Design review: an 83-residue minibinder against an outer membrane protein from Ferrimonas

The target is an outer membrane protein from Ferrimonas; the sequence used may be a single domain of it. Nothing here was measured in a laboratory: the structures and the effects on binding are all computational predictions.

Target sequence: MKQWICASVLAMMALPVQADTLGIYAGGGSFKGSTSGQLGSDPVDIENDLGLSDDDSGYQAYVALEHPIPLLPNIRIAAVSFDTDGSGALGSDFSFGGVTIPAGATTATSLEYQHTDITLYYELWDTGFDLDLGLTARQMDITTDIRYAAIGDLSAGQASETFDEWVPLLYGAARVDLPLTGLYAGAAIQGVGYSDSSFLDYQVRLGWTFDLVAVDLGVEVGYRVLALDLDEDDVGDLTADIDIDGVFIHGVLHF

Starting binder sequence: DNRKPLKLIKTVVSFGIFFAFLYAMSALDDDEDKEEAEELYEEAQEKVEEIIEDEDGSPEDLIKVLVEYFLKVKQLLAKKKSQ

Modelled complex:
């Protein structure tokens, strides 16, 4: 058992709480989306030059603990994994991962994206609709691998770049529930700007939950946009302008 | 890599089980009930680790562990009420 987990349990056990006001929300499922944008300092087009597929799938999940203790923030843990690959032929010379790949080279590219969030937030408004505001610490991992065929004097090979960083984000979310129906609509946005780099993440969702004996179960569908503008001089080792957007479907739980 | 979604879901499921454990500890008054909740918590986290180590482990297996733990906690709390 990790030491900080034990300390967190002891701290929560020392607080006076009422069981009927605690809430645990969880959800997760598949994400299907498209990747677009540009890669590198002398950029190539992710769709047109590298041929990355827009028929790729990923996964997302979240869990949140909401509690009635004053001044103590609520906590949300969330994660995303998304992979895409494709093939193409370069229209110009392209420098990537310490290799210059000549124009005309046939390539096979994979782009792997994942992140894990820890969000601390407060409910600022709860009459008619819910409004949350907070801060996220996001651990991001982006790996791009380009395999190229032999061309001219260059033997077949592989070039790779990675981005593996913690990023702070502002977090906002809103939700409206239709009473007695179990239907809800929600939206969330997270973002930060730093020098020549920026991170933006927004989504909308529609859901339906229904009461069971032990837990509330439901489904939700939505659309999410992850827009990353990365400059290797600011953070990480990757220069890129990456947009990942698509639809998701989740199973959800309210405990 | 087929293992990436499994590890991502594992993190969220483990925290979900932990949150449900915190809920149980806050709602239970009796030391024996708290010990039972802790035993169920450890069992659930052990199942999560077994699924990660299993070559055939799946995200669906992890979600089942989470749902089962939620149900066990609710059953434990319901028995307290019926006293």

The starting design met the target with two of its helices, and helix 1 did most of the work. Near its beginning, the binder's Lys4 formed a salt bridge with the target's Glu112, and Pro5 lay against the target's Tyr59. Further along, the binder's Leu8, Val12, Phe15 and Phe19 rested on apolar strand residues of the target, among them Ala61, Val63, Leu65, Ile75, Ile77 and Ala79. The binder's Tyr23 hydrogen-bonded to the backbone of the target's Ala19, in a loop. Helix 3 added Phe70, Val73 and Lys74, gathered around the target's Phe255. The surface to be matched is therefore mostly greasy, with acidic residues at one edge and exposed loop backbone at another.

Each design below was compared with the parent sequence, meaning the best design up to that point.

1. The first design carried the mutations K4R and L8V. It ranked higher than the starting sequence and became the parent sequence. The binder's Lys4 had paired with the target's Glu112 alone; Arg4 formed salt bridges with both Asp83 and Glu112 and also lay against Gln114. Val8 kept Leu8's contacts with the target's Ala79, Val80 and Ser81 and added Gln114. A positive charge suits this acidic edge, which may have helped, but the two mutations were not tested apart.

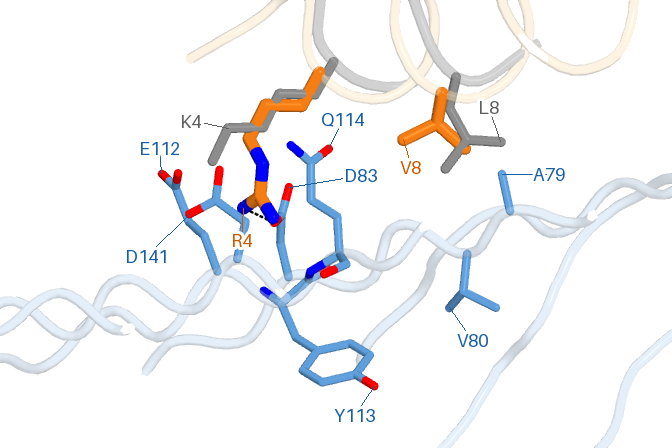
K4R and L8V, with old side chains in gray, new ones in orange, and the target's Ala79, Val80, Asp83, Glu112 and Gln114 in blue. In every panel, a dashed line is a polar contact in that particular model; only those that persist from model to model count as bonds in the text.

2. P5E and I9L came next. Together they were predicted to improve binding, and both were carried forward. The binder's Glu5 stayed on the target's Tyr59, where Pro5 had been. Ile9 had only grazed Gln60 and Ala61, while Leu9 settled against Tyr59. Elsewhere, the binder's Tyr23 gained a hydrogen bond to the backbone of the target's Thr21 but left Phe255, and Phe70 lost Leu253. With gains and losses mixed, the contacts do not clearly explain the improvement.

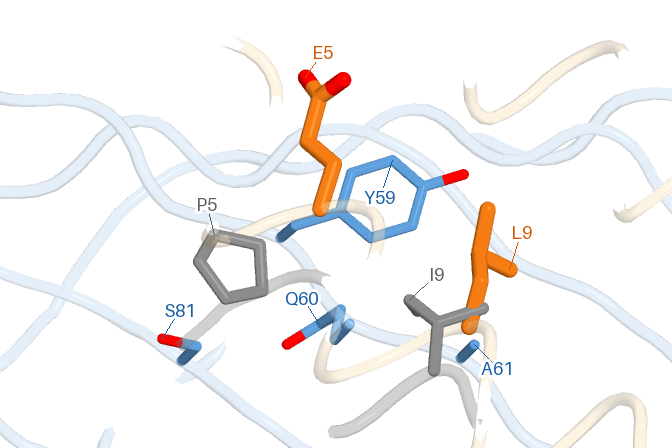
P5E and I9L beside the target's Tyr59, Gln60 and Ala61.

3. This design paired F19Y with F70W. It was expected to reduce affinity, so the parent sequence stood. The parent's Phe19 touched six target residues: Ile24, Val63, Ala64, Leu65, Ile75 and Ile77. Tyr19 lost the last two. Trp70 kept Phe70's contacts with Ile24 and Phe255 and added Val215 and Leu253, so more contact at position 70 did not rescue the design. The modelled placement also moved, and the binder's Tyr23 lost its hydrogen bond to Thr21 while regaining Phe255. Tyrosine's polar hydroxyl may be a poor match for the isoleucines, though neither mutation was isolated.

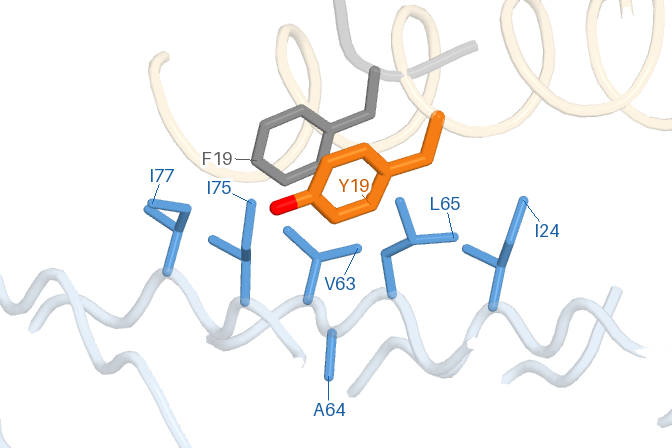
F19Y among the target's Ile24, Val63, Ala64, Leu65, Ile75 and Ile77.

4. The mutations here were L9F and K74E. The design ranked lower, and neither was kept. The binder's Leu9 had rested on the target's Tyr59; Phe9 sat on Gly28 instead. Lys74 had hydrogen-bonded to the backbone of Asp20 and Ala214 and lain on Phe255, whereas Glu74 merely brushed Pro16 and Ala214. The binder shifted, and Tyr23 lost its hydrogen bond to Thr21. Swapping a positive charge for a negative one probably cost the contacts at position 74, but L9F may share the blame.

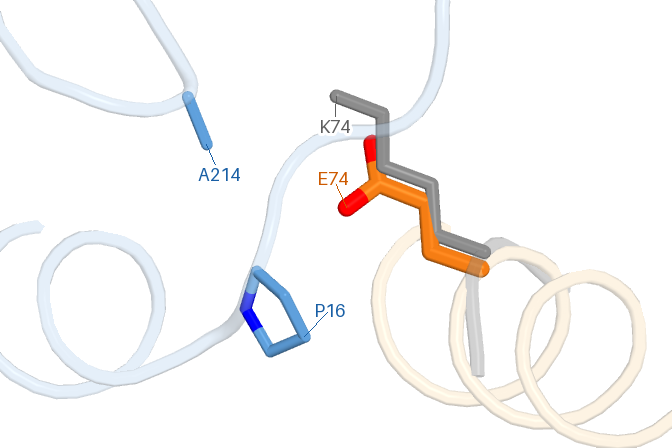
K74E near the target's Pro16 and Ala214, with the old binder laid onto the new pose.

5. S26I and Q75A were introduced together. The design ranked higher, and both mutations joined the parent sequence. The binder's Ser26 had no lasting contact with the target, and Ile26 only skimmed Ile69. Position 75 touched nothing before or after. The placement shifted, and the binder's Leu22 came to rest on the target's Leu65. That is one added apolar contact, too little to account for the result with confidence.

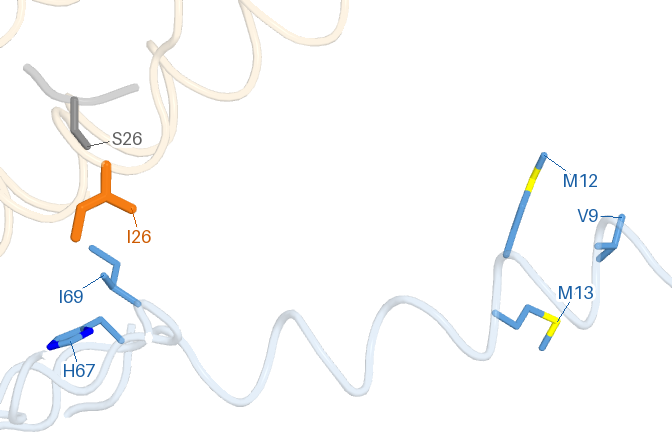
S26I with the target's His67 and Ile69 nearby.

6. E5V was combined with L22V. The pair was predicted to impair binding, and the parent sequence was unchanged. The binder's Val5 still lay on the target's Tyr59, as Glu5 had. Leu22 had packed against Leu65, but Val22 only grazed it, and after a shift in placement Arg4 no longer touched Ser81. Valine is smaller than leucine, which may explain the weaker contact at position 22; the share owed to E5V is unknown.

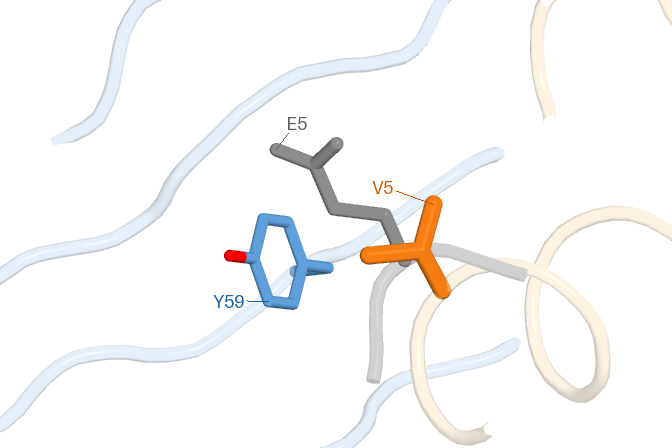
E5V at the target's Tyr59.

7. E5Q and F19E made up this design. It ranked about level with the parent sequence and was not adopted. The binder's Gln5 kept the contact with the target's Tyr59. Glu19 held on to Leu65 and Ile75 but gave up Ile24, Val63, Ala64 and Ile77, and Leu22 lost Leu65. Meanwhile the placement moved, bringing Arg4 onto Tyr59, Thr11 onto Ala79 and Val12 onto Ala78. Those gains may have offset the cost of placing a charge near apolar strands, though this remains a guess.

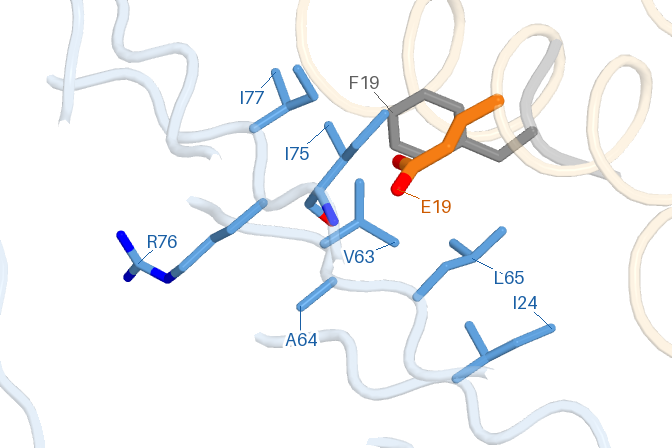
F19E among the target's Ile24, Val63, Leu65, Ile75 and Ile77.

8. F19L and I26L were tried together. The design was expected to reduce affinity, so the parent sequence remained in place. The binder's Leu19 reached only the target's Leu65 and Ile75, and Leu22 again lost Leu65. Leu26 skimmed Ile69 just as Ile26 had. Leucine is smaller than phenylalanine, which fits the lost contacts at position 19. Yet Glu19 in design 7 kept the same two residues without ranking lower, so contact loss alone does not explain the result.

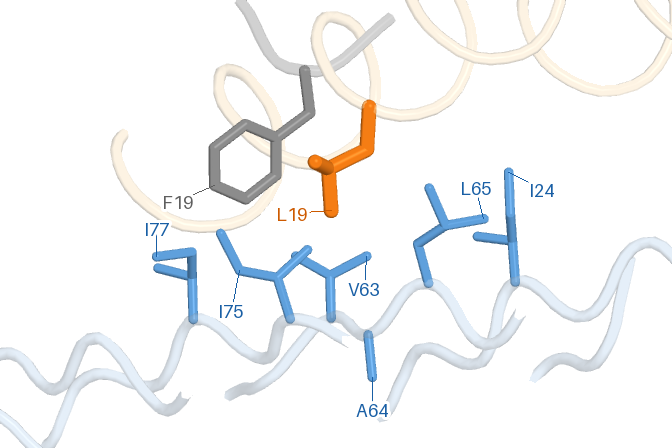
F19L beside the target's Ile24, Val63, Ala64, Leu65, Ile75 and Ile77.

9. I26L appeared again, now with F70R. This design ranked far lower than the parent sequence and was dropped. In the parent, the binder's Phe70 lay on the target's Ile24 and Phe255, and Ile26 grazed Ile69. The model gave no reliable placement for the mutant, so its new contacts cannot be read. A charged arginine is a poor substitute for phenylalanine against such apolar neighbors, which makes F70R the likelier cause, though not a proven one.

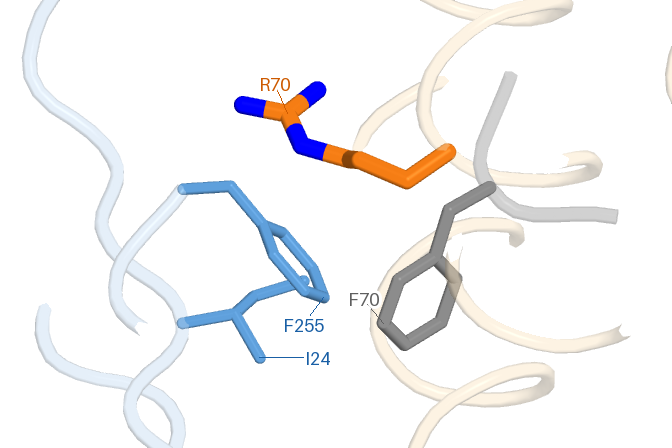
F70R near the target's Ile24 and Phe255.

10. F19M and F70L changed both helices at once. Binding was predicted to be greatly impaired, and the parent sequence was retained. The binder's Met19 kept the target's Val63, Leu65 and Ile75 but lost Ile24, Ala64 and Ile77. Leu70 stayed on Phe255 and lost Ile24, and the whole placement shifted. Both replacements are apolar, so greasiness alone was evidently not enough; losing two aromatic rings together may have mattered. The design cannot say which loss weighed more.

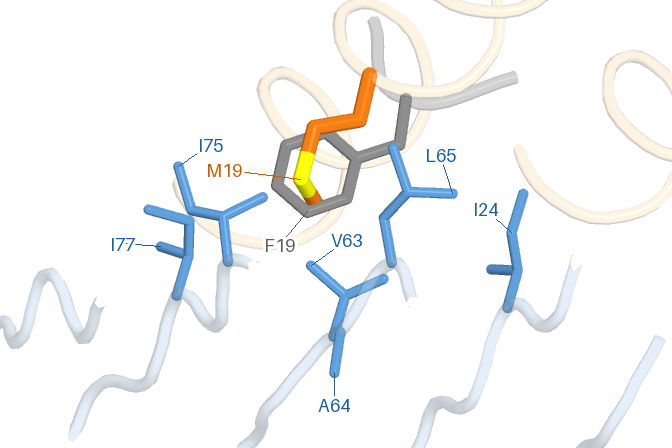
F19M among the target's Ile24, Val63, Ala64, Leu65, Ile75 and Ile77.

11. F15D and G16I sat side by side on helix 1. The design ranked far lower, and neither mutation was kept. The binder's Asp15 remained against the target's Ile77, and Ile16 turned Gly16's light touch on Val63 into firm contact with Val63 and Ile77. Arg4, Thr11 and Val12 gained Tyr59, Ala79 and Ala78 respectively, while Phe19 lost Ile24, Val63 and Ala64. A negative charge against an isoleucine is a plausible reason for the drop, but G16I could also have contributed.

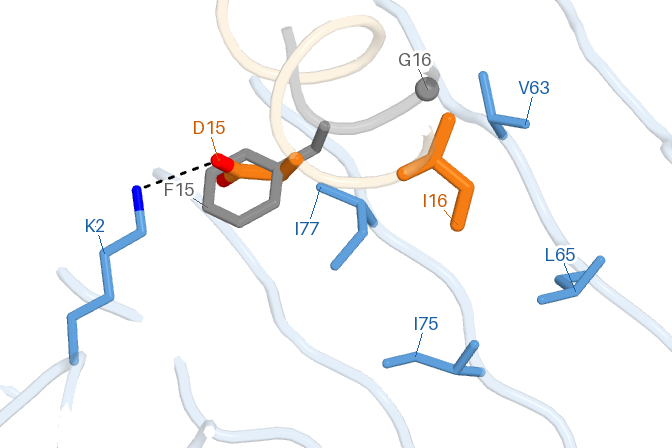
F15D and G16I near the target's Val63, Leu65, Ile75 and Ile77.

12. F15L was made alone. It was predicted to improve binding and entered the parent sequence. The binder's Leu15 stayed on the target's Ile77, as Phe15 had. The placement shifted, giving Arg4 a hydrogen bond to the backbone of Ser57 and contacts with Gly58 and Tyr59. Phe19 lost Ile24, Val63 and Ala64, the same three as in design 11, so that loss need not be damaging. With no second mutation, the gain belongs to F15L; a smaller side chain that is still apolar may simply suit this spot better.

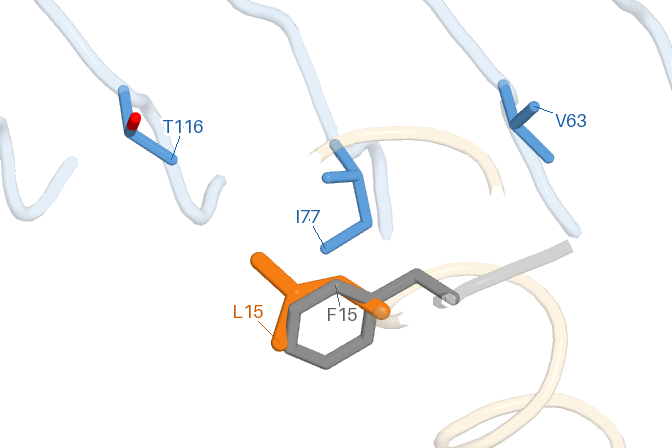
F15L with the target's Val63, Ile77 and Thr116.

13. L66Y and F70N both altered helix 3. The design ranked far lower, leaving the parent sequence as it was. Before the change, the binder's Leu66 lightly touched the target's Ala26 and Val63, and Phe70 lay on Ile24, Val63 and Phe255. No dependable placement was predicted afterward, so the new contacts are unknown. Polar asparagine in place of phenylalanine probably suits this apolar patch badly, though L66Y was not tested separately.

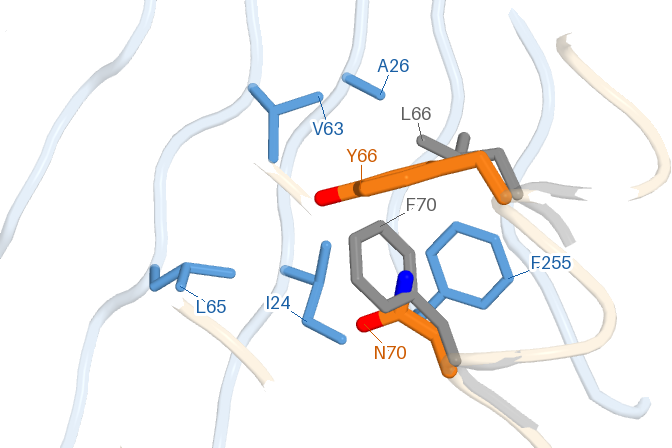
F70N and L66Y near the target's Ile24, Ala26, Val63 and Phe255, with the variant laid onto the earlier design's pose.

14. L15Y was another single mutation. It ranked lower and was not carried forward. The binder's Tyr15 kept the target's Ile77 and even added Ile118. As the placement moved, however, Val12 lost Ala79 and Tyr23 lost its hydrogen bond to the backbone of Thr21. Tyrosine is larger than leucine and brings a polar hydroxyl, either of which may have disturbed the fit. More contact at one position did not mean a better design.

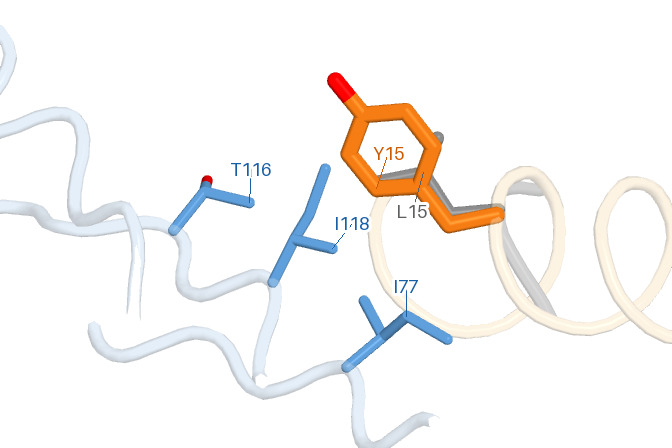
L15Y beside the target's Ile77, Thr116 and Ile118.

15. K7R was joined with F21N. The design was expected to enhance affinity, and both mutations became part of the parent sequence. The binder's Lys7 had hydrogen-bonded to the target's Gln114, while Arg7 only grazed Ser81 and Gln114. Position 21 had no steady contact either way. Leu66 gained Phe255, but Arg4 lost Gly58 and Leu9 lost Tyr59. On balance the contacts do not explain the improvement.

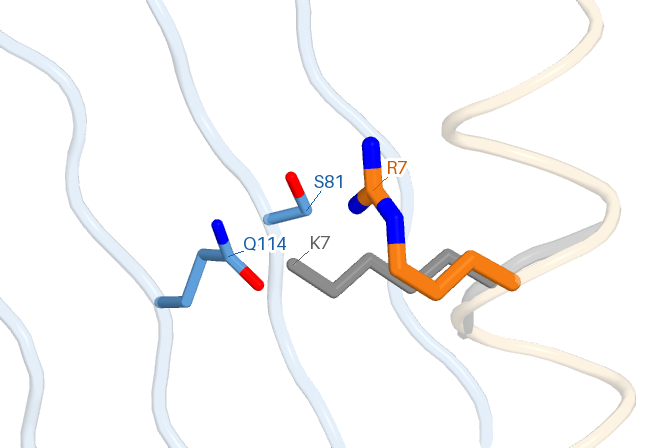
K7R near the target's Ser81 and Gln114.

16. F19A and A78E were combined. The design ranked about equal to the parent sequence, which was kept. The binder's Phe19 now rested on the target's Ile75, Ile77 and Ile118; Ala19, far smaller, held only Ile75. On helix 3, Ala78 had barely met Gln18, while Glu78 lay against Thr21. The new contact may have balanced the lost ones, but the pair leaves that open.

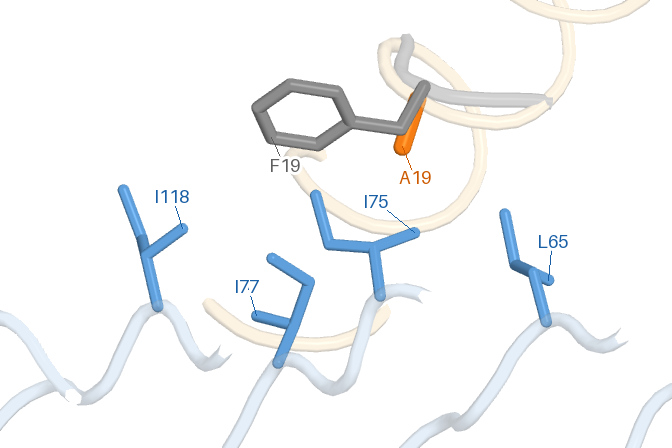
F19A with the target's Leu65, Ile75, Ile77 and Ile118.

17. R7S and Y23F formed this design. It was predicted to bind about as well as the parent sequence and did not replace it. The binder's Ser7 lost even Arg7's faint touch on the target. Phe23, lacking tyrosine's hydroxyl, gave up the hydrogen bond to the backbone of Thr21 but stayed on Leu22, His67 and Ile69. The retained aromatic ring may account for most of what position 23 contributes.

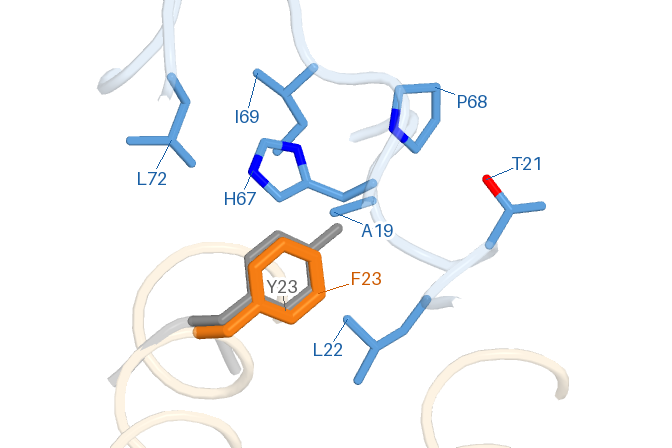
Y23F among the target's Thr21, Leu22, His67 and Ile69.

18. A20G and K81N were made together. The outcome was roughly even, and the parent sequence was not changed. The binder's Gly20 grazed the target's Leu65 but no longer Leu22. Lys81 had lain on Thr21, whereas Asn81 hydrogen-bonded to Asp20. Arg4 and Arg7 gained hydrogen bonds to Ser57 and Ser81, and Leu9 returned to Tyr59, while Leu66 lost Phe255. These exchanges may roughly cancel.

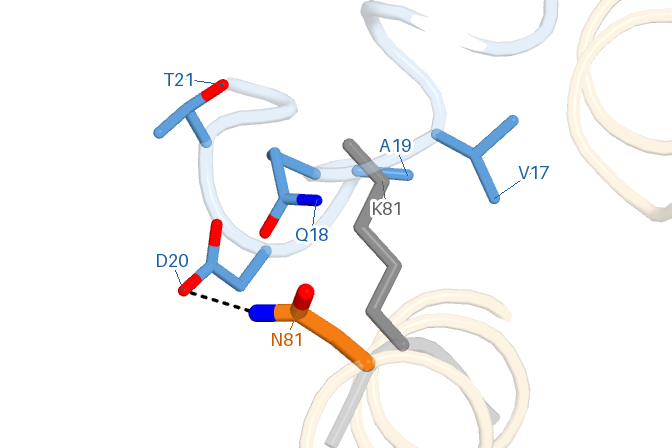
K81N beside the target's Gln18, Ala19, Asp20 and Thr21.

The best design overall was number 15, which was predicted to bind far better than the starting sequence. It carries K4R, P5E, K7R, L8V, I9L, F15L, F21N, S26I and Q75A.

Final binder sequence: DNRRELRVLKTVVSLGIFFANLYAMIALDDDEDKEEAEELYEEAQEKVEEIIEDEDGSPEDLIKVLVEYFLKVKALLAKKKSQ

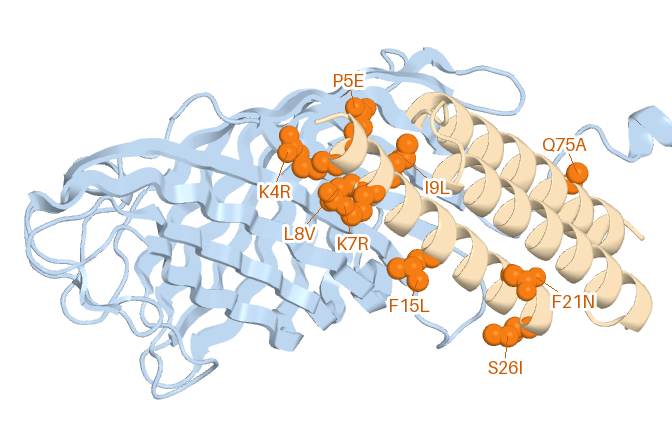
The whole final complex, with the target in pale blue, the binder in pale orange, and the side chains that differ from the start as orange spheres.

What this target wants from a binder, as far as the predictions go, is an apolar helix 1 along its strands, a second greasy anchor from helix 3, and charge or hydrogen bonding only at the edges.

Position 15 gives the clearest lesson, because two mutations there were tested alone. Leucine against the target's Ile77 was favored over both phenylalanine and tyrosine. Aspartate came with G16I in a much weaker design, so a charge there looks unwise.

Position 70 is best left as phenylalanine, facing the target's Ile24, Val63, Leu65 and Phe255. Tryptophan, leucine, arginine and asparagine all appeared in designs that ranked lower, the last three far lower. Each had a partner mutation, so the evidence is consistent rather than conclusive.

Position 19 is harder to read. No replacement for phenylalanine ranked higher, but glutamate and alanine came out level while tyrosine, leucine and methionine fell, always alongside another mutation. Phenylalanine remains the safe choice, without a simple rule behind it.

At the edges, the predictions favor arginine at position 4, near the target's Asp83 and Glu112, and lysine at position 74, where it can hydrogen-bond to loop backbone; glutamate there accompanied a loss. An aromatic residue at position 23 suits Leu22, His67 and Ile69, and its hydroxyl seems optional. Leucine is preferred at position 22, though valine was tried only with E5V. Positions 7, 20, 78 and 81 appear more forgiving.

Above all, avoid polar or charged replacements at position 70, and do not judge a mutation by how many contacts it adds.